# Editing an antibody against a DUF1330 protein

The target is a DUF1330 domain-containing protein from Pseudomonadota. Its site is a largely helical surface with an adjoining loop, mixing charged and hydrophobic side chains.

Target sequence: MHLIEILLPLRDADGEAFPAEYYDDLAQHLTDKFGGVTSFLRAPAEGRWHGGGATQREDIAVMEVMARSFDREWWAALKNELTAKFRQEELIVRCQMVELL

Starting antibody Fv: VH: EVQLVESGGGLVQPGKSLKLSCEASGFKFRYFEMHWVRQAPGRGLESVAYILYSGSSAKYADAVKGRFTVSRDNAKNLLFLQMNILKSEDTAMYYCARLDPDSAYWGQGTMVTVSS VL: DIQMTQSPSSLPASLGDRVTINCQASQDVGEDLNWYQQKPGKAPKLLIYYADELADGVPSRFSGSGSGRDSSFTISSLESEDIGSYYCQQTLRTPWTFGPGTKLEIK

In silico complex, binder last:
Amino acid sequence: MHLIEILLPLRDADGEAFPAEYYDDLAQHLTDKFGGVTSFLRAPAEGRWHGGGATQREDIAVMEVMARSFDREWWAALKNELTAKFRQEELIVRCQMVELL
Amino acid sequence: EVQLVESGGGLVQPGKSLKLSCEASGFKFRYFEMHWVRQAPGRGLESVAYILYSGSSAKYADAVKGRFTVSRDNAKNLLFLQMNILKSEDTAMYYCARLDPDSAYWGQGTMVTVSS
Amino acid sequence: DIQMTQSPSSLPASLGDRVTINCQASQDVGEDLNWYQQKPGKAPKLLIYYADELADGVPSRFSGSGSGRDSSFTISSLESEDIGSYYCQQTLRTPWTFGPGTKLEIK
Repeated sequence: MHLIEILLPLRDADGEAFPAEYYDDLAQHLTDKFGGVTSFLRAPAEGRWHGGGATQREDIAVMEVMARSFDREWWAALKNELTAKFRQEELIVRCQMVELL
Repeated sequence: EVQLVESGGGLVQPGKSLKLSCEASGFKFRYFEMHWVRQAPGRGLESVAYILYSGSSAKYADAVKGRFTVSRDNAKNLLFLQMNILKSEDTAMYYCARLDPDSAYWGQGTMVTVSS
Repeated sequence: DIQMTQSPSSLPASLGDRVTINCQASQDVGEDLNWYQQKPGKAPKLLIYYADELADGVPSRFSGSGSGRDSSFTISSLESEDIGSYYCQQTLRTPWTFGPGTKLEIK
């Protein structure tokens, strides 16, 4: 099994919340594709990225998918779509292998 | 209910072109990869083309690379197959399909006959 | 493209028989393998996915097994409605290629 995590900002550069339908549409897409998604809405998680990380603490949303296979091209396309939608330089999408007991 | 309806098939001469369409309904078309699969009369199933949900990438069977182009219009729920430089061996029923790892949905097919 | 083969190409069998169809891939596909049934004049129907999982609404007399390069599909007790062609399909790498098919006929 692959565990895939998507780290999403809750607010734009001006401090304004993104529309709720951004998260709802993504959750629906992942549910339709993979049969389920788990969302984590966490403070005090802090986002920091390559090449221009903010030092200020930010709340983030984490969406988590379990999948039997990992299609790199598919996830790259989704990452690019979300990067544009959330007006980010680069979103974090990460994958690890896990065992289900 | 998931529905896929192909159109644009017909009789065409070798070397000519034909464009197939598939209209999707009953699901969020823009969320799903789509496939074209063909079946020559009396023969087996053969994958032709695959396109990502976004339309940003496509893959083709070796037999059709360089001649066929798959595309999609997510706003209109349409999938297309542009077939150029048609050969007699391209004669087949062409199916529009949503092939998920754990489920599959097929159209009725549209017949393409390539003959002099 | 990953090449798929099947054996036998044609399988005459009697009602109640246990029948087995084999599938080989040109490379290791793990458990990324499906089985389809196609009845004459109809679109294909998914029976087995991920090598051994039964698709929704499919009778329990159908089963699949195997991993890597070798897989098999079994009907435990053949019924008259099982006439048709059977195809394996690898789902590891697009395009998802099909085997050449096995035509199952009732004697």

All structures and binding outcomes here are computed by a model, and none is measured experimentally. Binder residues are marked HC (heavy chain) or LC (light chain) and numbered sequentially along each chain; unmarked residues belong to the target. Each mutant is built on and compared with the current lead, initially the starting design.

## HC F to D at position 32, Y to M at position 53

HC F32 rests against target D32. HC Y53 packs against H29, W74 and L78, and hydrogen-bonds to E81 and the L78 backbone. Do these edits reduce affinity?

Prediction: Yes, expected affinity falls sharply. No reliable pose emerges, but an aspartate facing D32 probably repels it, and methionine lacks tyrosine's flat packing surface.

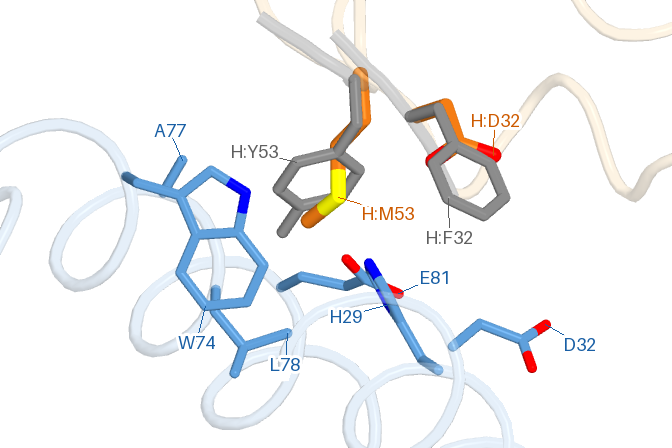
HC F32 to D and Y53 to M, overlaid on the earlier pose near H29, D32 and W74, with old side chains gray, new ones orange and target residues blue. The close-ups each come from a single predicted structure, whose polar contacts are dashed; some don't hold up in repeat predictions, and the text doesn't count them.

## HC F to L at position 32, Y to W at position 53

The same two rings change, one touching D32, the other H29, W74 and L78. What happens to target engagement?

Prediction: Probably little change. HC L32 still touches D32, while HC W53 lies against D25, L26 and H29. HC Y50 picks up W74, and HC Y31 gains a hydrogen bond to D25, so new contacts may offset lost ones. The current lead stays.

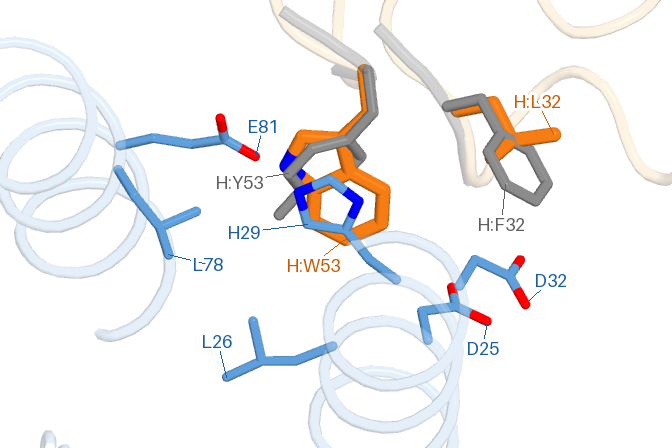
HC F32 to L and Y53 to W near D25, L26, H29 and D32, with the old binder overlaid on the new pose.

## HC E to V at position 33, Y to S at position 53

HC E33 forms a salt bridge with K33 and a hydrogen bond to W74, against which both it and HC Y53 pack. With these edits, would binding get stronger?

Prediction: No, it would likely weaken greatly. The model cannot place this mutant confidently. Valine cannot make glutamate's polar contacts, and serine probably leaves a gap.

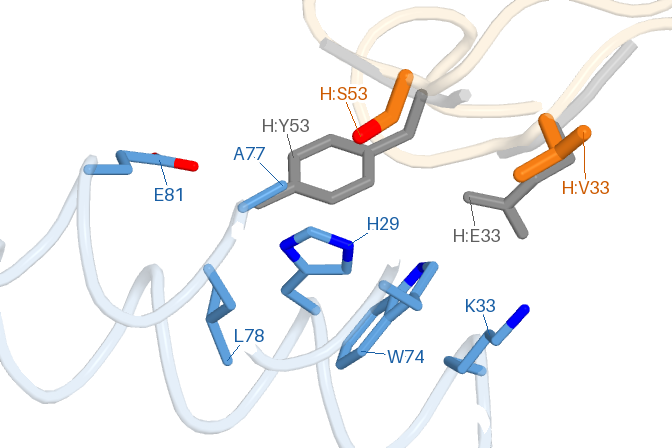
HC E33 to V and Y53 to S, overlaid on the earlier pose near K33, W74 and L78.

## HC Y to R at position 53; LC Y to A at position 50

HC Y53 covers H29, W74 and L78, while LC Y50 leans on R68 in the loop. Could replacing both cost the binder some grip?

Prediction: Yes, the modelled grip loosens severely, leaving no dependable pose. Arginine may suit the hydrophobic patch poorly despite nearby E81, and alanine probably cannot reach R68.

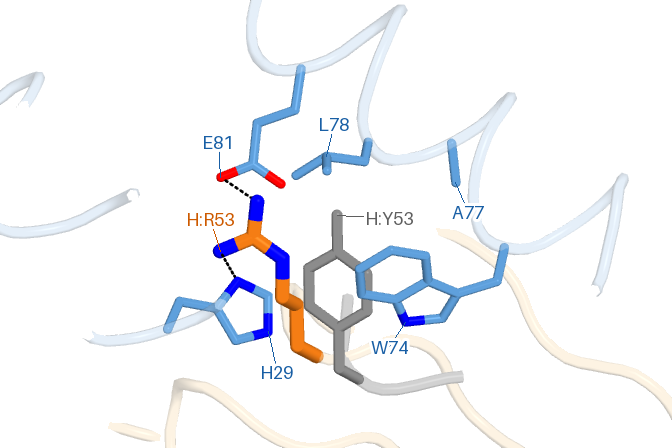
HC Y53 to R near H29, W74, L78 and E81.

## HC K to H at position 28, Y to L at position 31, Y to F at position 53

HC K28 only grazes D32. HC Y31 lies along Q28, H29 and D32 and hydrogen-bonds to the D25 backbone, while HC Y53 bonds to E81 and the L78 backbone. Do these edits strengthen binding?

Prediction: No, computed binding is far weaker. Without a trustworthy pose, the cause is uncertain. Losing the broadly packed HC Y31 ring is plausible, but no edit is isolated.

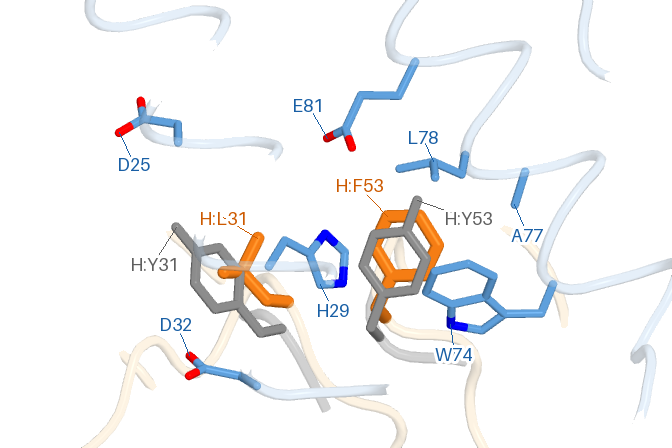
HC Y31 to L and Y53 to F near D25, H29, D32 and W74.

## HC Y to T at position 53, S to L at position 54, S to R at position 57

HC Y53 sits against H29, W74 and L78, HC S54 brushes A77, and HC S57 hydrogen-bonds to E73. Should this combination be avoided?

Prediction: Yes, modelled binding drops steeply. No clear pose results. Removing a ring while enlarging two small neighbours may spoil the fit of this binder loop.

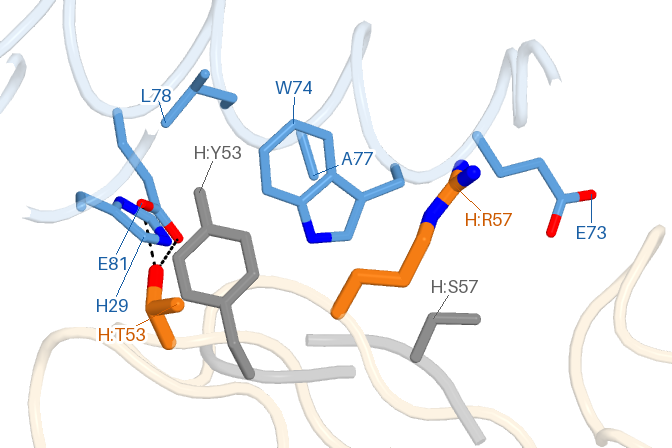
HC Y53 to T and S57 to R near E73, W74 and L78.

## HC Y to G at position 31; LC E to L at position 31

HC Y31 spans D25, Q28, H29 and D32, whereas LC E31 hardly reaches R68. Do these edits reduce affinity?

Prediction: Yes, expected affinity falls. HC G31 only skims the helix, and LC L31 remains marginal at R68. HC K28, HC R30 and HC Y53 gain contacts with D25, but HC E33 loses its packing against W74, as does HC Y53 against L78. The missing ring probably helps seat the binder.

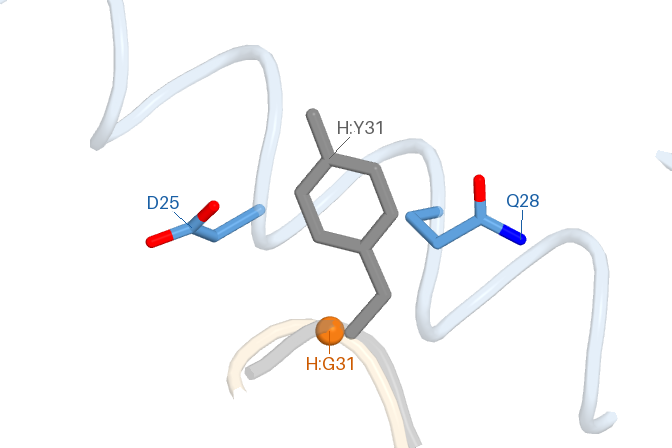
HC Y31 to G near D25 and Q28, with the old binder overlaid on the new pose.

## HC Y to L at position 53, S to H at position 57; LC Y to Q at position 50

HC Y53 covers the patch around W74, HC S57 bonds to E73, and LC Y50 touches R68. What follows for target engagement?

Prediction: Probably much weaker engagement. The pose is unresolved. Leucine's hydrophobicity may be no substitute for a ring, though either other edit could be responsible.

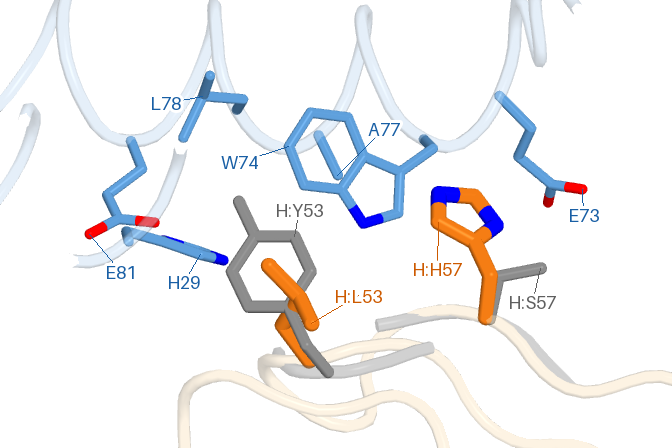
HC Y53 to L and S57 to H, overlaid on the earlier pose near E73, W74 and L78.

## HC L to I at position 52, Y to F at position 53

HC L52 packs against W74, and the HC Y53 hydroxyl bonds to E81 and the L78 backbone. If the binder carried these edits, would binding get stronger?

Prediction: Yes, it would likely get much stronger. Both hydrogen bonds disappear, but HC I52 and HC F53 keep the earlier packing and each adds A77. HC Y31 gains a hydrogen bond to D25. A closer nonpolar fit seems to outweigh the hydroxyl, though neither edit is tested alone. This mutant becomes the current lead.

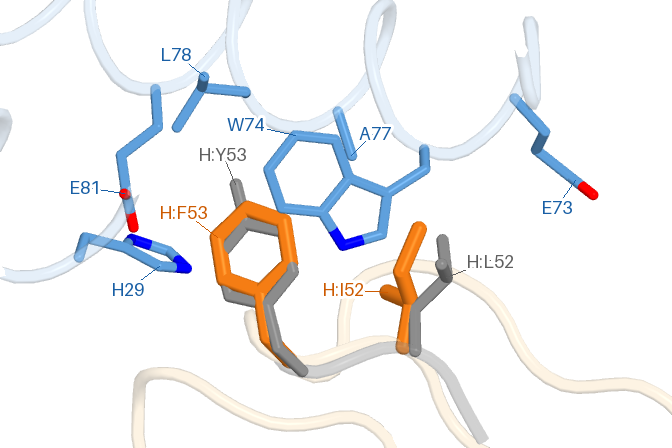
HC L52 to I and Y53 to F near H29, W74, A77 and L78.

## HC E to D at position 33, F to Y at position 53; LC D to H at position 32

HC E33 engages K33 and W74, HC F53 contacts H29, W74, A77 and L78, and LC D32 grazes S69. Could these edits cost some grip?

Prediction: Yes, the modelled grip loosens. LC H32 settles against S69, but HC D33 keeps only its polar contacts. HC Y53 regains its hydrogen bonds while losing A77, and HC Y31 loses a bond to D25. Reduced packing around W74 and A77 may explain the decline.

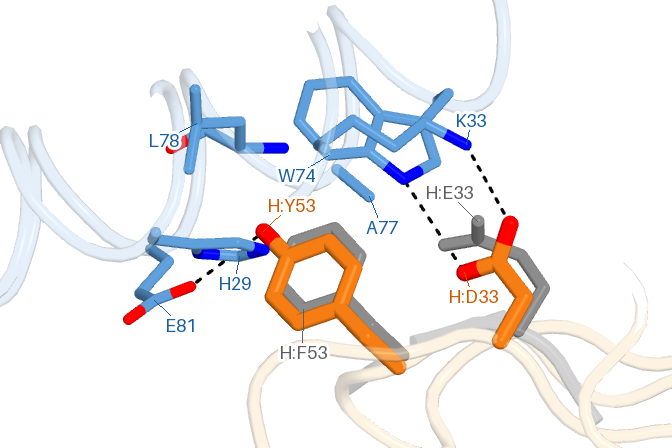
HC E33 to D and F53 to Y near K33, W74, A77 and E81.

## HC E to D at position 33, S to L at position 57

HC E33 pairs with K33 and touches W74, while HC S57 hydrogen-bonds to E73. Do these edits strengthen binding?

Prediction: No, computed binding stays about the same. HC D33 keeps only the hydrogen bond to W74, and HC L57 packs against E73, perhaps compensating for the lost contacts. The current lead is unchanged.

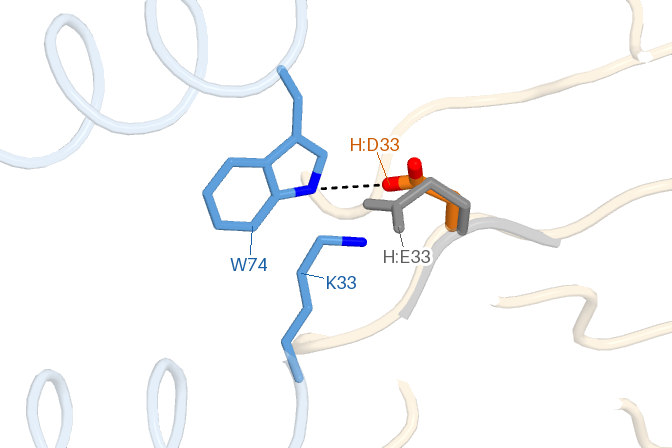
HC E33 to D beside K33 and W74.

## HC Y to H at position 31, E to D at position 33

HC Y31 runs along the helix from D25 to D32, and HC E33 links K33 and W74. Should this pair be avoided?

Prediction: Not necessarily; it is modelled as neutral, and is not carried forward. HC H31 packs against Q28 and H29 and hydrogen-bonds to D25 and D32, while HC D33 retains only the K33 salt bridge. Histidine, another polar ring, apparently covers much of tyrosine's role.

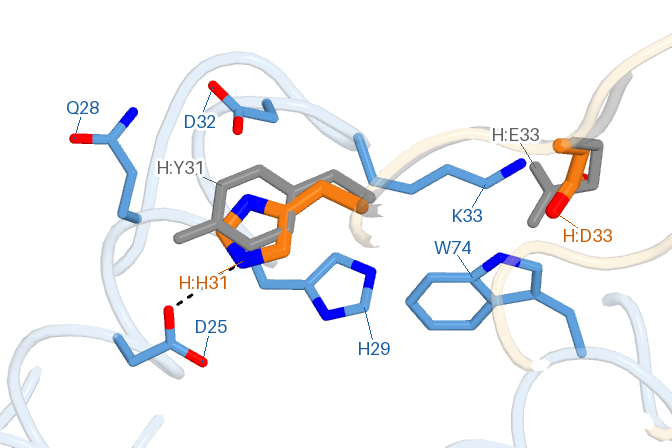
HC Y31 to H and E33 to D near D25, H29, D32 and K33.

## HC F to R at position 32, F to Y at position 53

HC F32 touches D32, and HC F53 nestles among H29, W74, A77 and L78. Do these edits reduce affinity?

Prediction: Yes, expected affinity falls greatly. HC R32 forms a salt bridge with D32, but the pose shifts. HC Y53 contacts only H29 and E81, and HC Y31 loses several helix contacts. The new charge pair, even with gains at HC E33 and HC Y50, seems unable to repay the lost packing.

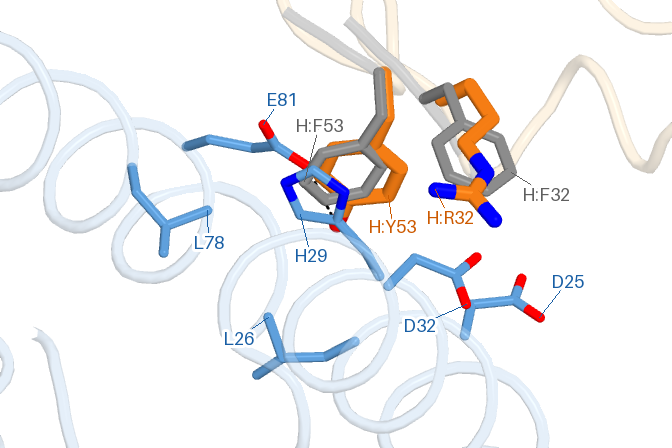
HC F32 to R and F53 to Y near H29, D32 and E81, with the old binder overlaid on the new pose.

## HC E to D at position 33, S to L at position 57; LC T to K at position 94

HC E33 contacts K33 and W74, HC S57 bonds to E73, and LC T94 has no consistent partner. What happens to target engagement?

Prediction: Probably stronger engagement. HC D33 bonds to W74, HC L57 rests on E73, and LC K94 forms a salt bridge with D71. Because the two HC edits are neutral as a pair, the gain points to lysine reaching this acidic loop residue. All three edits enter the current lead.

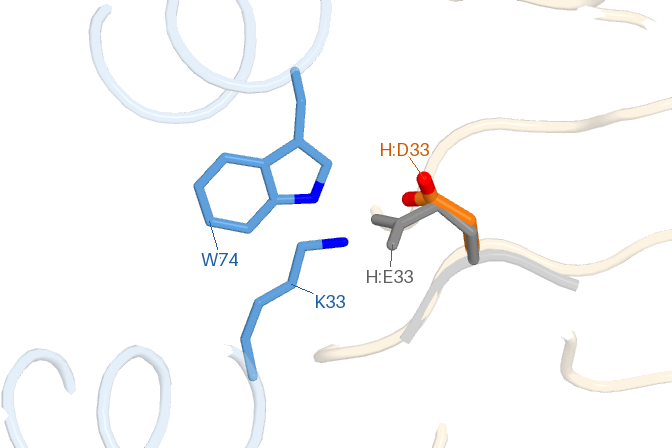
HC E33 to D with K33 and W74.

## HC S to N at position 54, D to E at position 100

HC S54 only brushes A77 and E81, and HC D100 makes no lasting contact. With these edits, would binding get stronger?

Prediction: Yes, it would likely strengthen. HC N54 hydrogen-bonds to E81, and HC E100 packs against K33 and forms a salt bridge with it. LC Y50 gains S69, although HC I52 and HC F53 lose A77. Longer side chains probably bring polar partners within reach, but their separate contributions are unknown. Both edits join the current lead.

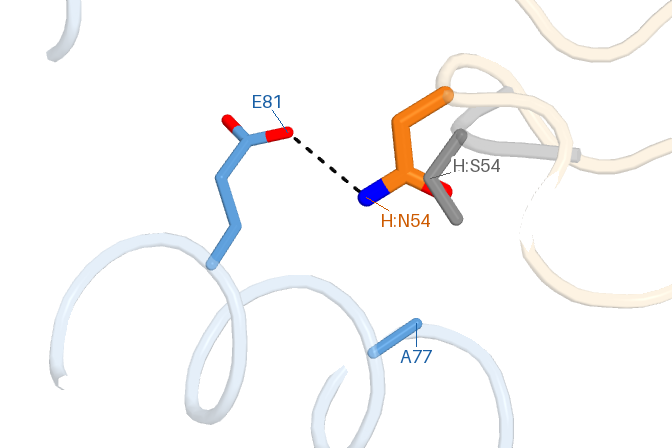
HC S54 to N beside A77 and E81.

## HC R to M at position 30, I to A at position 52

In the current lead, HC R30 forms a salt bridge with D25 and HC I52 presses against W74. Could these edits cost some grip?

Prediction: Yes, the modelled grip loosens. Neither new residue holds a steady contact, and HC Y31 loses packing and a hydrogen bond at D25. Methionine's lack of charge and alanine's short reach could each contribute.

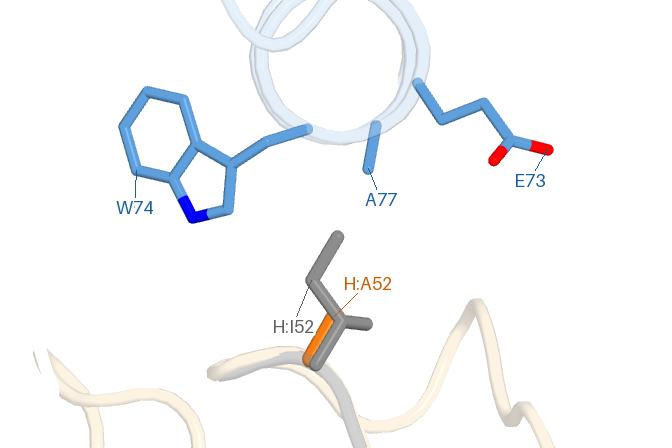
HC I52 to A near E73, W74 and A77.

## What the predictions favor

The best design carries HC D33, HC I52, HC F53, HC N54, HC L57, HC E100 and LC K94. It is predicted to bind far better than the start, with a confidently modelled interface.

Final sequence: VH: EVQLVESGGGLVQPGKSLKLSCEASGFKFRYFDMHWVRQAPGRGLESVAYIIFNGSLAKYADAVKGRFTVSRDNAKNLLFLQMNILKSEDTAMYYCARLEPDSAYWGQGTMVTVSS VL: DIQMTQSPSSLPASLGDRVTINCQASQDVGEDLNWYQQKPGKAPKLLIYYADELADGVPSRFSGSGSGRDSSFTISSLESEDIGSYYCQQTLRKPWTFGPGTKLEIK

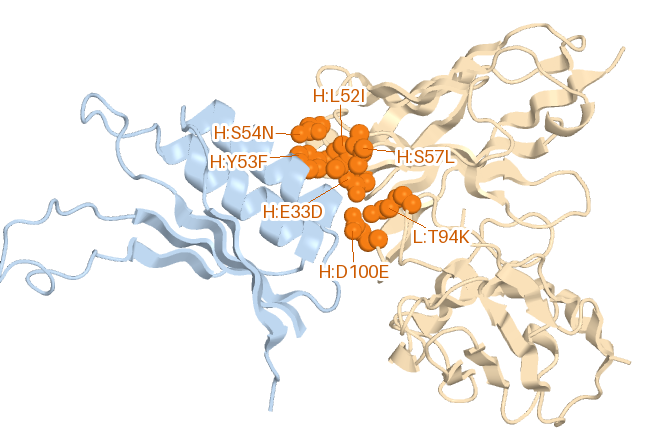
The final complex, with the target pale blue, the binder pale orange and side chains that differ from the start as orange spheres.

At the centre, the predictions favor nonpolar packing, with HC I52 against W74 and HC F53 among H29, W74 and L78. Along the helix bearing D25 and D32, they favor a polar ring at HC position 31 (tyrosine or histidine) and a hydrophobic residue at HC position 32 (phenylalanine or leucine).

Around this core they favor complementary charges: HC R30 at D25, HC K59 at E73, LC K94 at D71, acids at HC positions 33 and 100 facing K33, and LC E31 and LC E53 at R68. HC N54 supplies a hydrogen bond to E81, and LC Y50 covers R68 and S69.

The predictions disfavor mutants with a non-aromatic residue at HC position 31 or 53, either charge at HC position 32, or a very small side chain at HC position 52, although all of these edits come in combinations. Added polar contacts appear to pay off when the central packing survives.